The target is a universal stress protein family member from Clostridiaceae, and the binder is an 80-residue miniprotein.

Target sequence: MIEKENTMICVTQQKTCERLIKVGTKIQEKQGGGLYVVHVAPVGWNILGNSKEGEALDYLFDISKRVGADMTVLRSTEVVKTILDFCQKHNIKTIVLGESKEKTSDNNIIMKLSKKVCEDVDIKIIPTD

Starting binder: MKFNEETAFEVPVWKSGKNRIFVRVEYDADDKEVVLNLLYRDDDGSVTRLNTAPFKDQSLYEAILREFKRLGRKVARELQ

Backbone model:
Amino acid sequence: MIEKENTMICVTQQKTCERLIKVGTKIQEKQGGGLYVVHVAPVGWNILGNSKEGEALDYLFDISKRVGADMTVLRSTEVVKTILDFCQKHNIKTIVLGESKEKTSDNNIIMKLSKKVCEDVDIKIIPTD
Amino acid sequence: MKFNEETAFEVPVWKSGKNRIFVRVEYDADDKEVVLNLLYRDDDGSVTRLNTAPFKDQSLYEAILREFKRLGRKVARELQ
């Protein structure tokens, strides 16, 4: 991937994954490069906000495979740092994130990430409510 | 309860049809910074970050927010 135009879809809730993945897939189809579906779950939180974590993982694997995305699930106390490290490791050019008036923790991630991501990395924010 | 509902606001910059450019002003309490994001909202509602400018001045953010609330109350009284 010497082109450095990889797209990362950062998902937080199962109910919004499909919307975010559709946007990220369209971006990747235009830009080329790889497509990554990433979920960083804070320690003690359910995967994708689903108490049945096996079902959440199966769902994420299925939808990622359908679009040809590389799936990564990580558990971390440092959500923003984990996202930044992933972006650097995989030469991410575009990050797709959701924002919600109900789930303010996602909006805080967006704000903190916007401060730290290189200026040449695009951040695409999708309203999920 | 929404974390930034009282500590974040948006300032319009440009519009054409459904497309908007605006500045979102937020406060990052952890780093004690005012964060300005220049954002483009597309006609499908998706938003792209064009630029980000953090400032280490919490008092500036609080002053801006307070003035916007004061102006809103003034307008509300004048419409009565």
């Amino acid at each position: 991937m010497i082109e450095k135009e990889n797209t990362m879809i950062c998902v937080t809730q199962q109910k919004t994954c499909e919307r975010l993945i559709k946007v990220g897939t369209k971006i990747q189809e235009k830009q080329g490069g790889g497509l990554y579906v990433v979920h960083v779950a804070p320690v003690g939180w359910n995967i994708l906000g689903n108490s049945k974590e096996g079902e959440a993982l199966d769902y994420l694997f299925d939808i990622s495979k359908r679009v040809g995305a590389d799936m990564t699930v990580l558990r971390s106390t440092e959500v923003v740092k984990t996202i930044l490290d992933f972006c650097q490791k995989h030469n991410i050019k575009t990050i797709v994130l959701g924002e919600s008036k109900e789930k303010t923790s996602d909006n805080n991630i967006i704000m903190k990430l916007s401060k730290k991501v290189c200026e040449d990395v695009d951040i695409k924010i999708i309203p999920t409510d | 309860m929404k974390f930034n509902e009282e500590t974040a606001f948006e300032v319009p910059v440009w519009k054409s049809g459904k497309n908007r450019i605006f500045v979102r002003v937020e406060y990052d309490a952890d780093d004690k910074e005012v964060v300005l994001n220049l954002l483009y909202r597309d006609d499908d509602g998706s938003v792209t970050r064009l630029n980000t400018a953090p400032f280490k001045d919490q008092s500036l953010y609080e002053a801006i927010l307070r003035e916007f609330k004061r102006l809103g109350r003034k307008v509300a009284r004048e419409l009565q």

The site includes a target helix bearing M111, K112, S114 and K115, a loop containing E119, and a strand running from I123 to P127, with E99 on another strand. All structures and binding effects described here come from computational prediction, not from experiments. Each step mutates the parent, meaning the best binder so far.

Step 1. I'm deciding whether to order S16K+V35T. Does it bind better or worse than the parent?

Prediction: Much worse. In the parent, V35 rests against target M111 and K115, while S16 makes no lasting contact. The variant cannot be placed reliably on the target. A hydroxyl at position 35 may disturb nonpolar packing, but the two mutations are not tested apart.

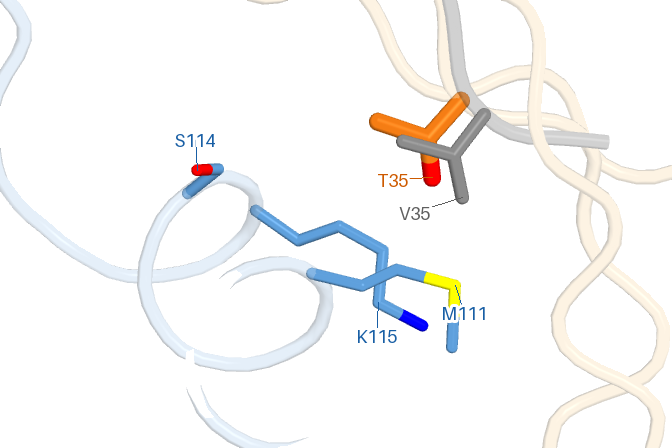
V35T beside target M111, S114 and K115, with the old side chain gray, the new one orange and target residues blue. Only one of the repeated predictions is pictured each time, with dashes for its possible hydrogen bonds; the text follows the consensus of the predictions, so the two can differ.

Step 2. Tell me plainly: does V47I help or harm binding?

Prediction: It helps greatly. Both valine and isoleucine pair backbone to backbone with target I125 and pack against it. The contacts alone do not explain the gain, though the extra carbon may fill space better while keeping the branched shape that suits a strand. V47I is carried forward.

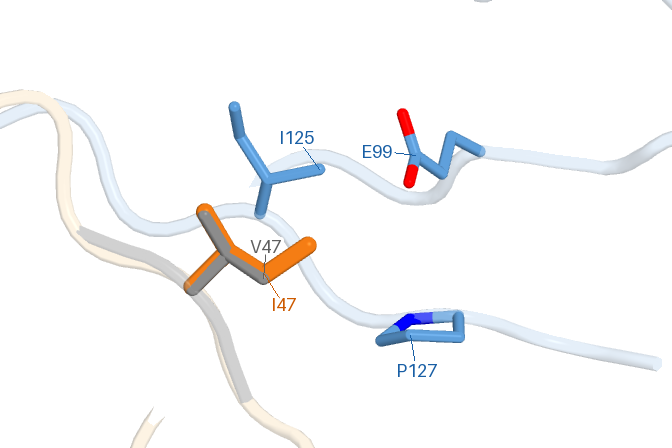
V47I with target E99, I125 and P127.

Step 3. Does T52I reduce affinity for the target?

Prediction: Yes, modelled affinity falls sharply. T52 hydrogen-bonds to the backbone of target S114 and lies against S114 and K115, whereas isoleucine holds no steady contact. New contacts from binder E33 to target K115 and binder N51 to target E119 do not compensate. The position seems to need something small and polar.

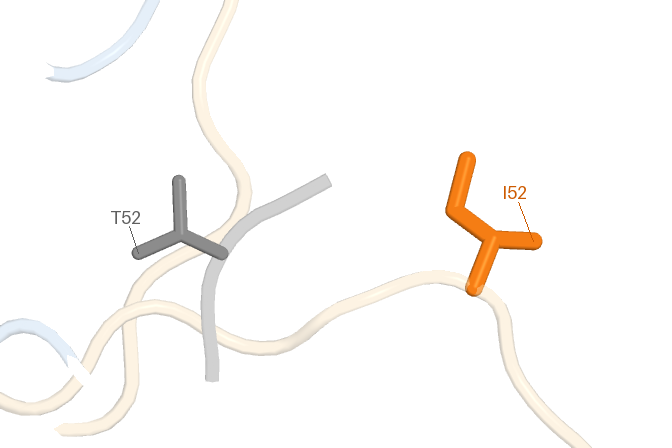
T52I, with the old binder laid onto the new pose and no target residue near enough to draw.

Step 4. Would I regret ordering D28E+V35L?

Prediction: Probably, as computed binding gets much worse. D28 forms salt bridges with target K112 and K115, and both D28 and V35 touch target M111. No dependable bound arrangement emerges for the variant. Since charge and hydrophobicity are preserved, added length or altered shape at either position is the likely problem.

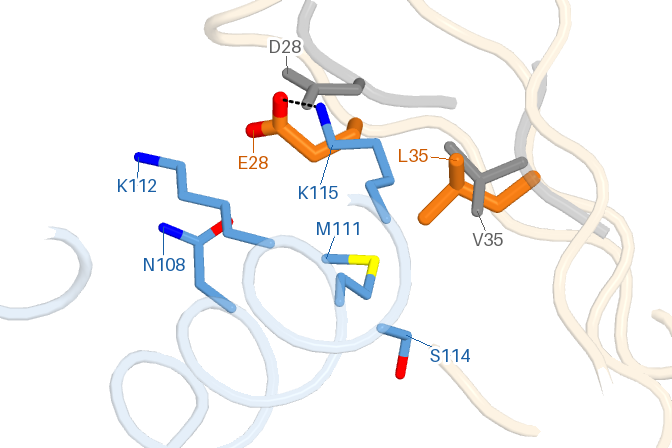
D28E+V35L with target N108, M111, K112, S114 and K115.

Step 5. Is D28Y+N37Y an improvement over the parent?

Prediction: No, it is a large setback. The mutations remove the acid that pairs with target K112 and K115 and the amide that hydrogen-bonds to target S114. Two aromatic rings may also crowd the helix, but the variant's placement is too uncertain to tell.

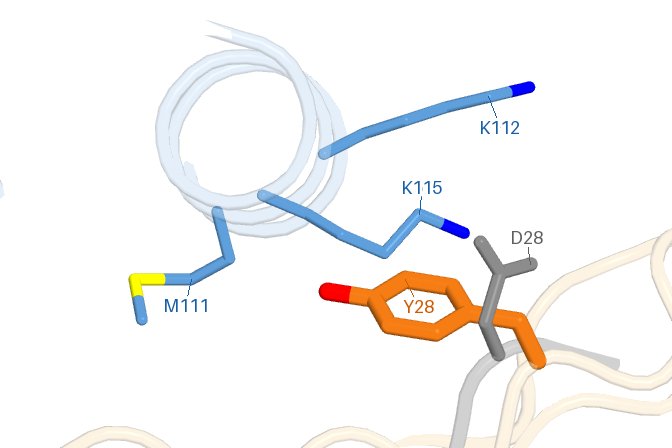
D28Y with target M111, K112 and K115.

Step 6. If F3W+D28N were made, would it lose grip on the target?

Prediction: Yes, its grip is expected to loosen greatly. In the parent, the backbone of F3 hydrogen-bonds to target T104, and D28 bridges the two helix lysines. The variant yields no trustworthy complex. Asparagine keeps aspartate's size without its charge, a plausible cause, although the tryptophan could contribute.

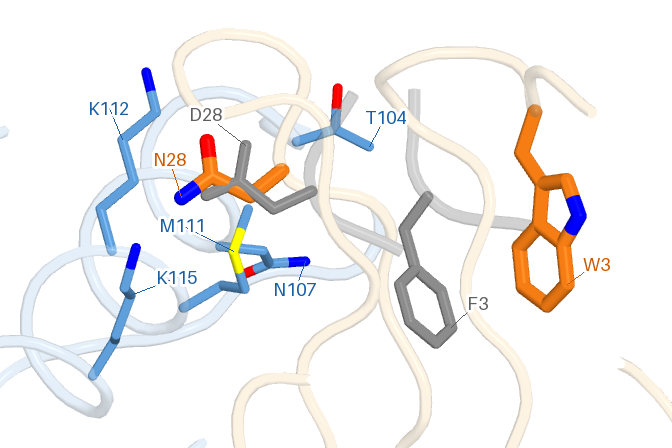
F3W+D28N with target T104, N107, M111, K112 and K115.

Step 7. Before I order T48W+T52L, does it bind better or worse than the parent?

Prediction: Worse, with a drop in modelled binding. W48 trades threonine's hydrogen bond to target K124 for packing across target I27, T94, D122, I123 and K124. L52 loses threonine's hold on target S114 and K115. The broader packing apparently fails to repay these losses.

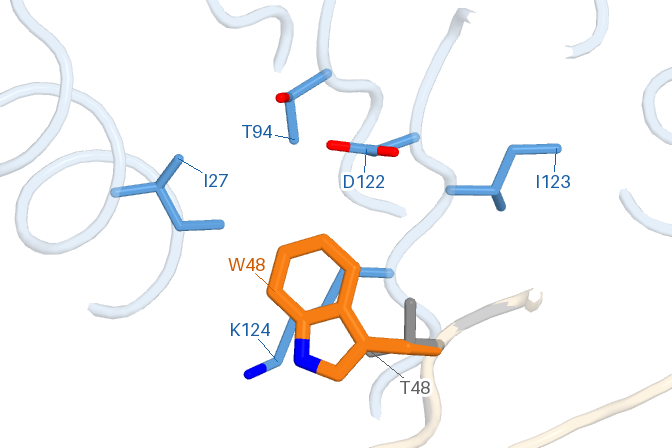
T48W with target I27, T94, D122, I123 and K124.

Step 8. Put plainly, does M1L+R24V help or harm binding?

Prediction: It harms binding severely. M1 has no stable partner on the target, but R24 forms a salt bridge with target E99, which valine cannot make. The variant has no convincing docked position. The missing charge pair is the likelier explanation, though it is not isolated.

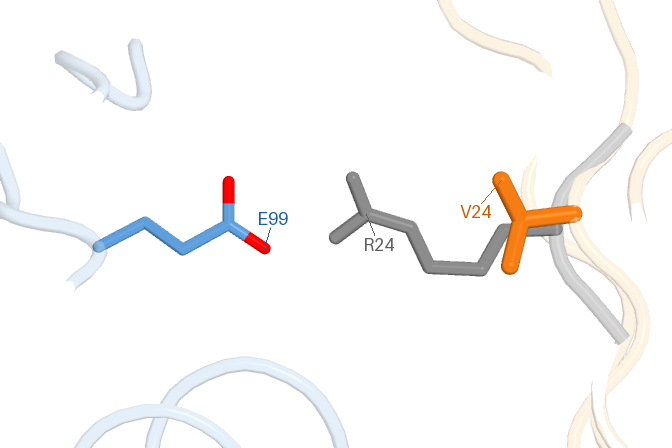
R24V with target E99.

Step 9. Does D30N+N37D lower the binder's affinity?

Prediction: Yes, computed affinity drops a long way. D30's salt bridge to target K112 and N37's hydrogen bond to target S114 both fade to glancing contacts. Binder D28 also loses its bridge to K112, and binder R49 and T52 lose their bonds to the S114 backbone. Added packing by binder R49 and P54 seems a poor substitute for this polar network.

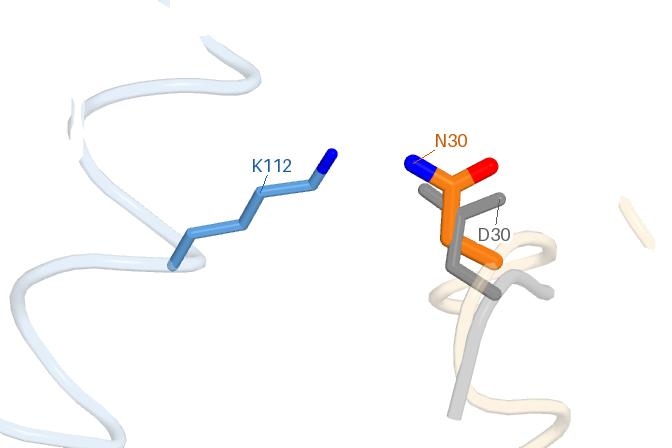
D30N with target K112.

Step 10. Is S46V+N51K something I'd regret ordering?

Prediction: No, it improves modelled binding. S46 only grazes the target strand, whereas valine packs against target K124 and I126. N51 only brushes target E119, whereas lysine forms a salt bridge with it. Binder R49 also gains hydrogen bonds to the backbone of target V117 and C118. Either mutation could be responsible, and both are carried forward.

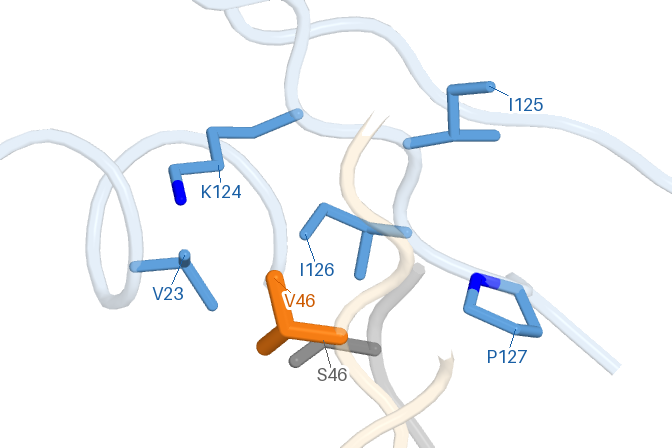
S46V with target V23, K124, I125, I126 and P127.

Step 11. Does D31Q improve on the parent?

Prediction: No, it is a setback. D31 forms a salt bridge with target K115, which neutral glutamine scarcely contacts. This single mutation suggests that the charge matters even with other binder acids around the same lysine.

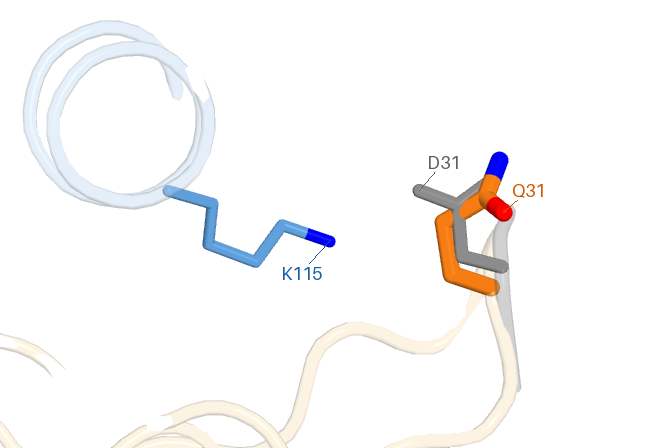
D31Q with target K115.

Step 12. Would a T52R variant lose its hold on the target?

Prediction: Yes, its computed hold weakens greatly. Threonine sits against target S114, and arginine reaches both S114 and K115. However, binder D28 and E33 lose salt bridges to target K112 and K115 respectively, and binder V35 leaves target M111. Despite new contacts with target K26 and V23, a long positive side chain appears to unsettle the fit along the helix.

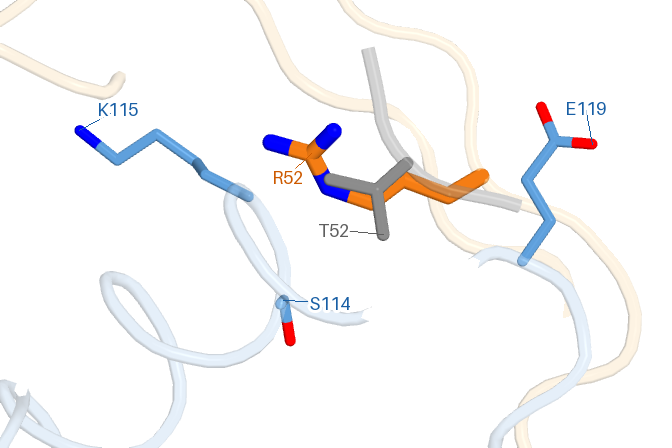
T52R with target S114, K115 and E119.

Step 13. I'm considering T48L+K51Y. Is it a better or worse binder than the parent?

Prediction: Worse. L48 touches target D122 in place of threonine's hydrogen bond and packing with target K124. Y51 gives up lysine's salt bridge to target E119 and finds no steady partner, while binder R49 loses its bond to target V117. Either lost polar pairing could account for the decline.

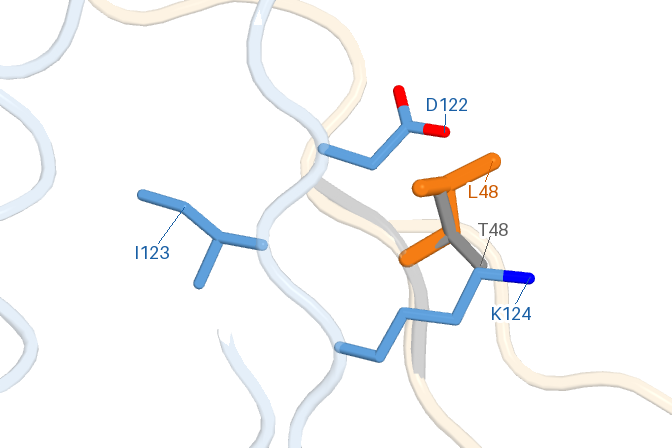
T48L with target D122, I123 and K124.

Step 14. In plain terms, does T52E help or harm?

Prediction: It does great harm to modelled binding. Position 52 shifts its contact from target S114 to target E119. Binder K51 loses its salt bridge there, and binder R49 loses its bonds to target V117 and C118. An acid placed beside another acid may disrupt the hold on this loop.

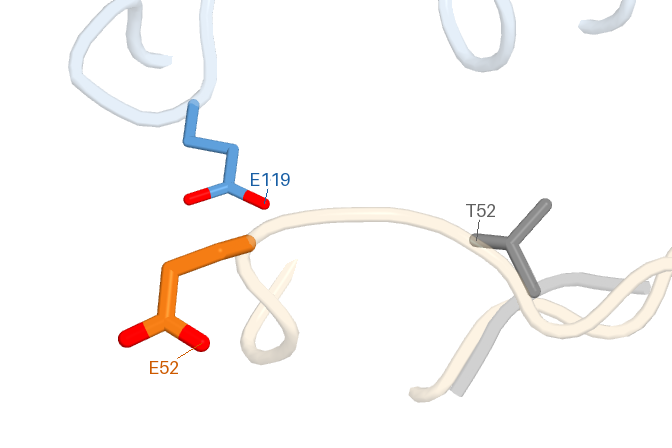
T52E with target E119, the old binder laid onto the new pose.

Step 15. Does E26N+E62P reduce affinity?

Prediction: No, computed affinity rises. N26 lies against target M111 as glutamate does, and position 62, in a binder helix, has no steady target contact before or after. The contacts do not explain the gain or show which mutation supplies it. Both are carried forward.

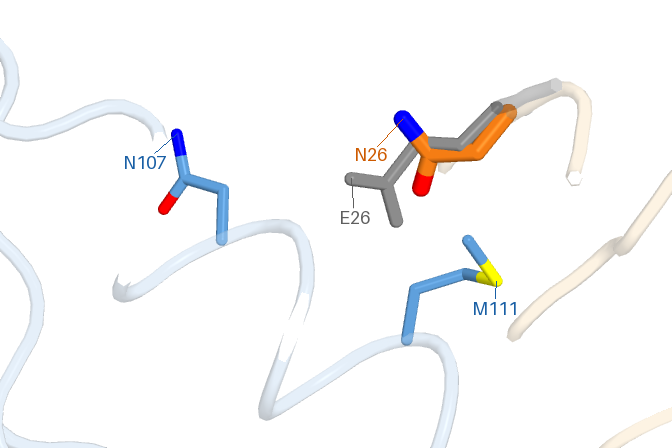
E26N with target N107 and M111.

Step 16. As far as binding goes, would I regret P54E?

Prediction: Not really, as expected binding is about the same. Proline and glutamate both rest against target K115, and the new acid forms no salt bridge with it. The parent keeps P54.

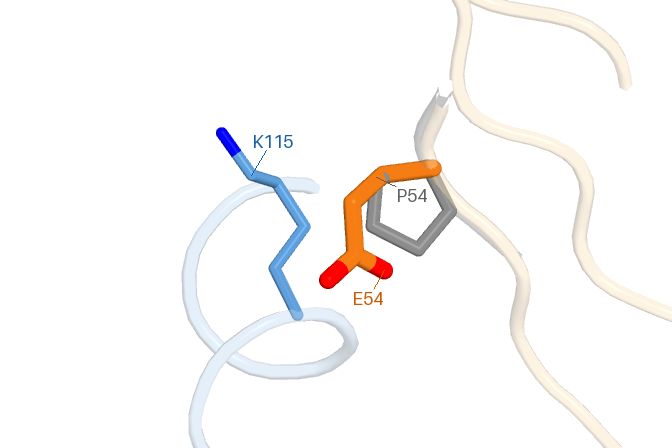
P54E with target K115.

Step 17. Is V35R+K51E an advance on the parent?

Prediction: No, it falls far behind. R35 keeps valine's contact with target K115 but loses M111, and E51 no longer pairs with target E119. Binder N26, N37 and R49 also lose contacts with target M111, S114 and C118 respectively. Each mutation brings like charges together, so both may contribute.

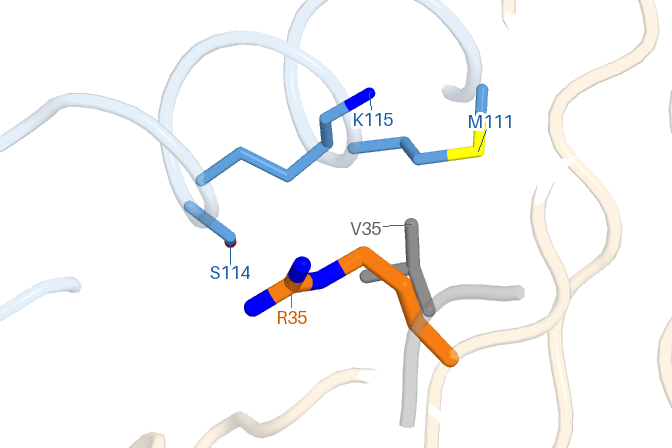
V35R with target M111, S114 and K115.

The best design overall carries E26N+S46V+V47I+N51K+E62P. It is predicted to bind far better than the start, with a confidently modelled interface.

Final binder: MKFNEETAFEVPVWKSGKNRIFVRVNYDADDKEVVLNLLYRDDDGVITRLKTAPFKDQSLYPAILREFKRLGRKVARELQ

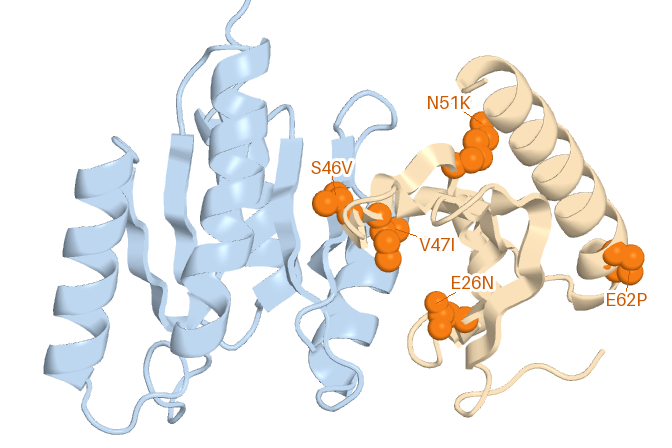
The final complex, with the target pale blue, the binder pale orange and side chains that differ from the start as orange spheres.

The predictions favor a binder strand that pairs with the target strand, through backbone bonds from I47 to target I125 and from R49 to target I123. Isoleucine at 47 is the one gain traced to a single mutation. Around it, the preferred binder has nonpolar V46 against target V23, K124 and I126, T48 hydrogen-bonded to target K124, R49 bonded to the target backbone, and positive K51 opposite target E119.

Along the target helix, the predictions favor binder acids D28, D30, D31 and E33 around target K112 and K115, compact V35 and N26 on target M111, and N37 and T52 at target S114. Binder R24 adds a salt bridge to target E99, while position 54 accepts proline or glutamate. Above all, they argue against replacing T52 with a larger side chain, whether nonpolar or charged, and they also disfavor neutralizing D31. On the weaker evidence of paired mutations, avoid changing R24, D28, D30, V35 or N37, or giving up the polar contacts of T48 and K51.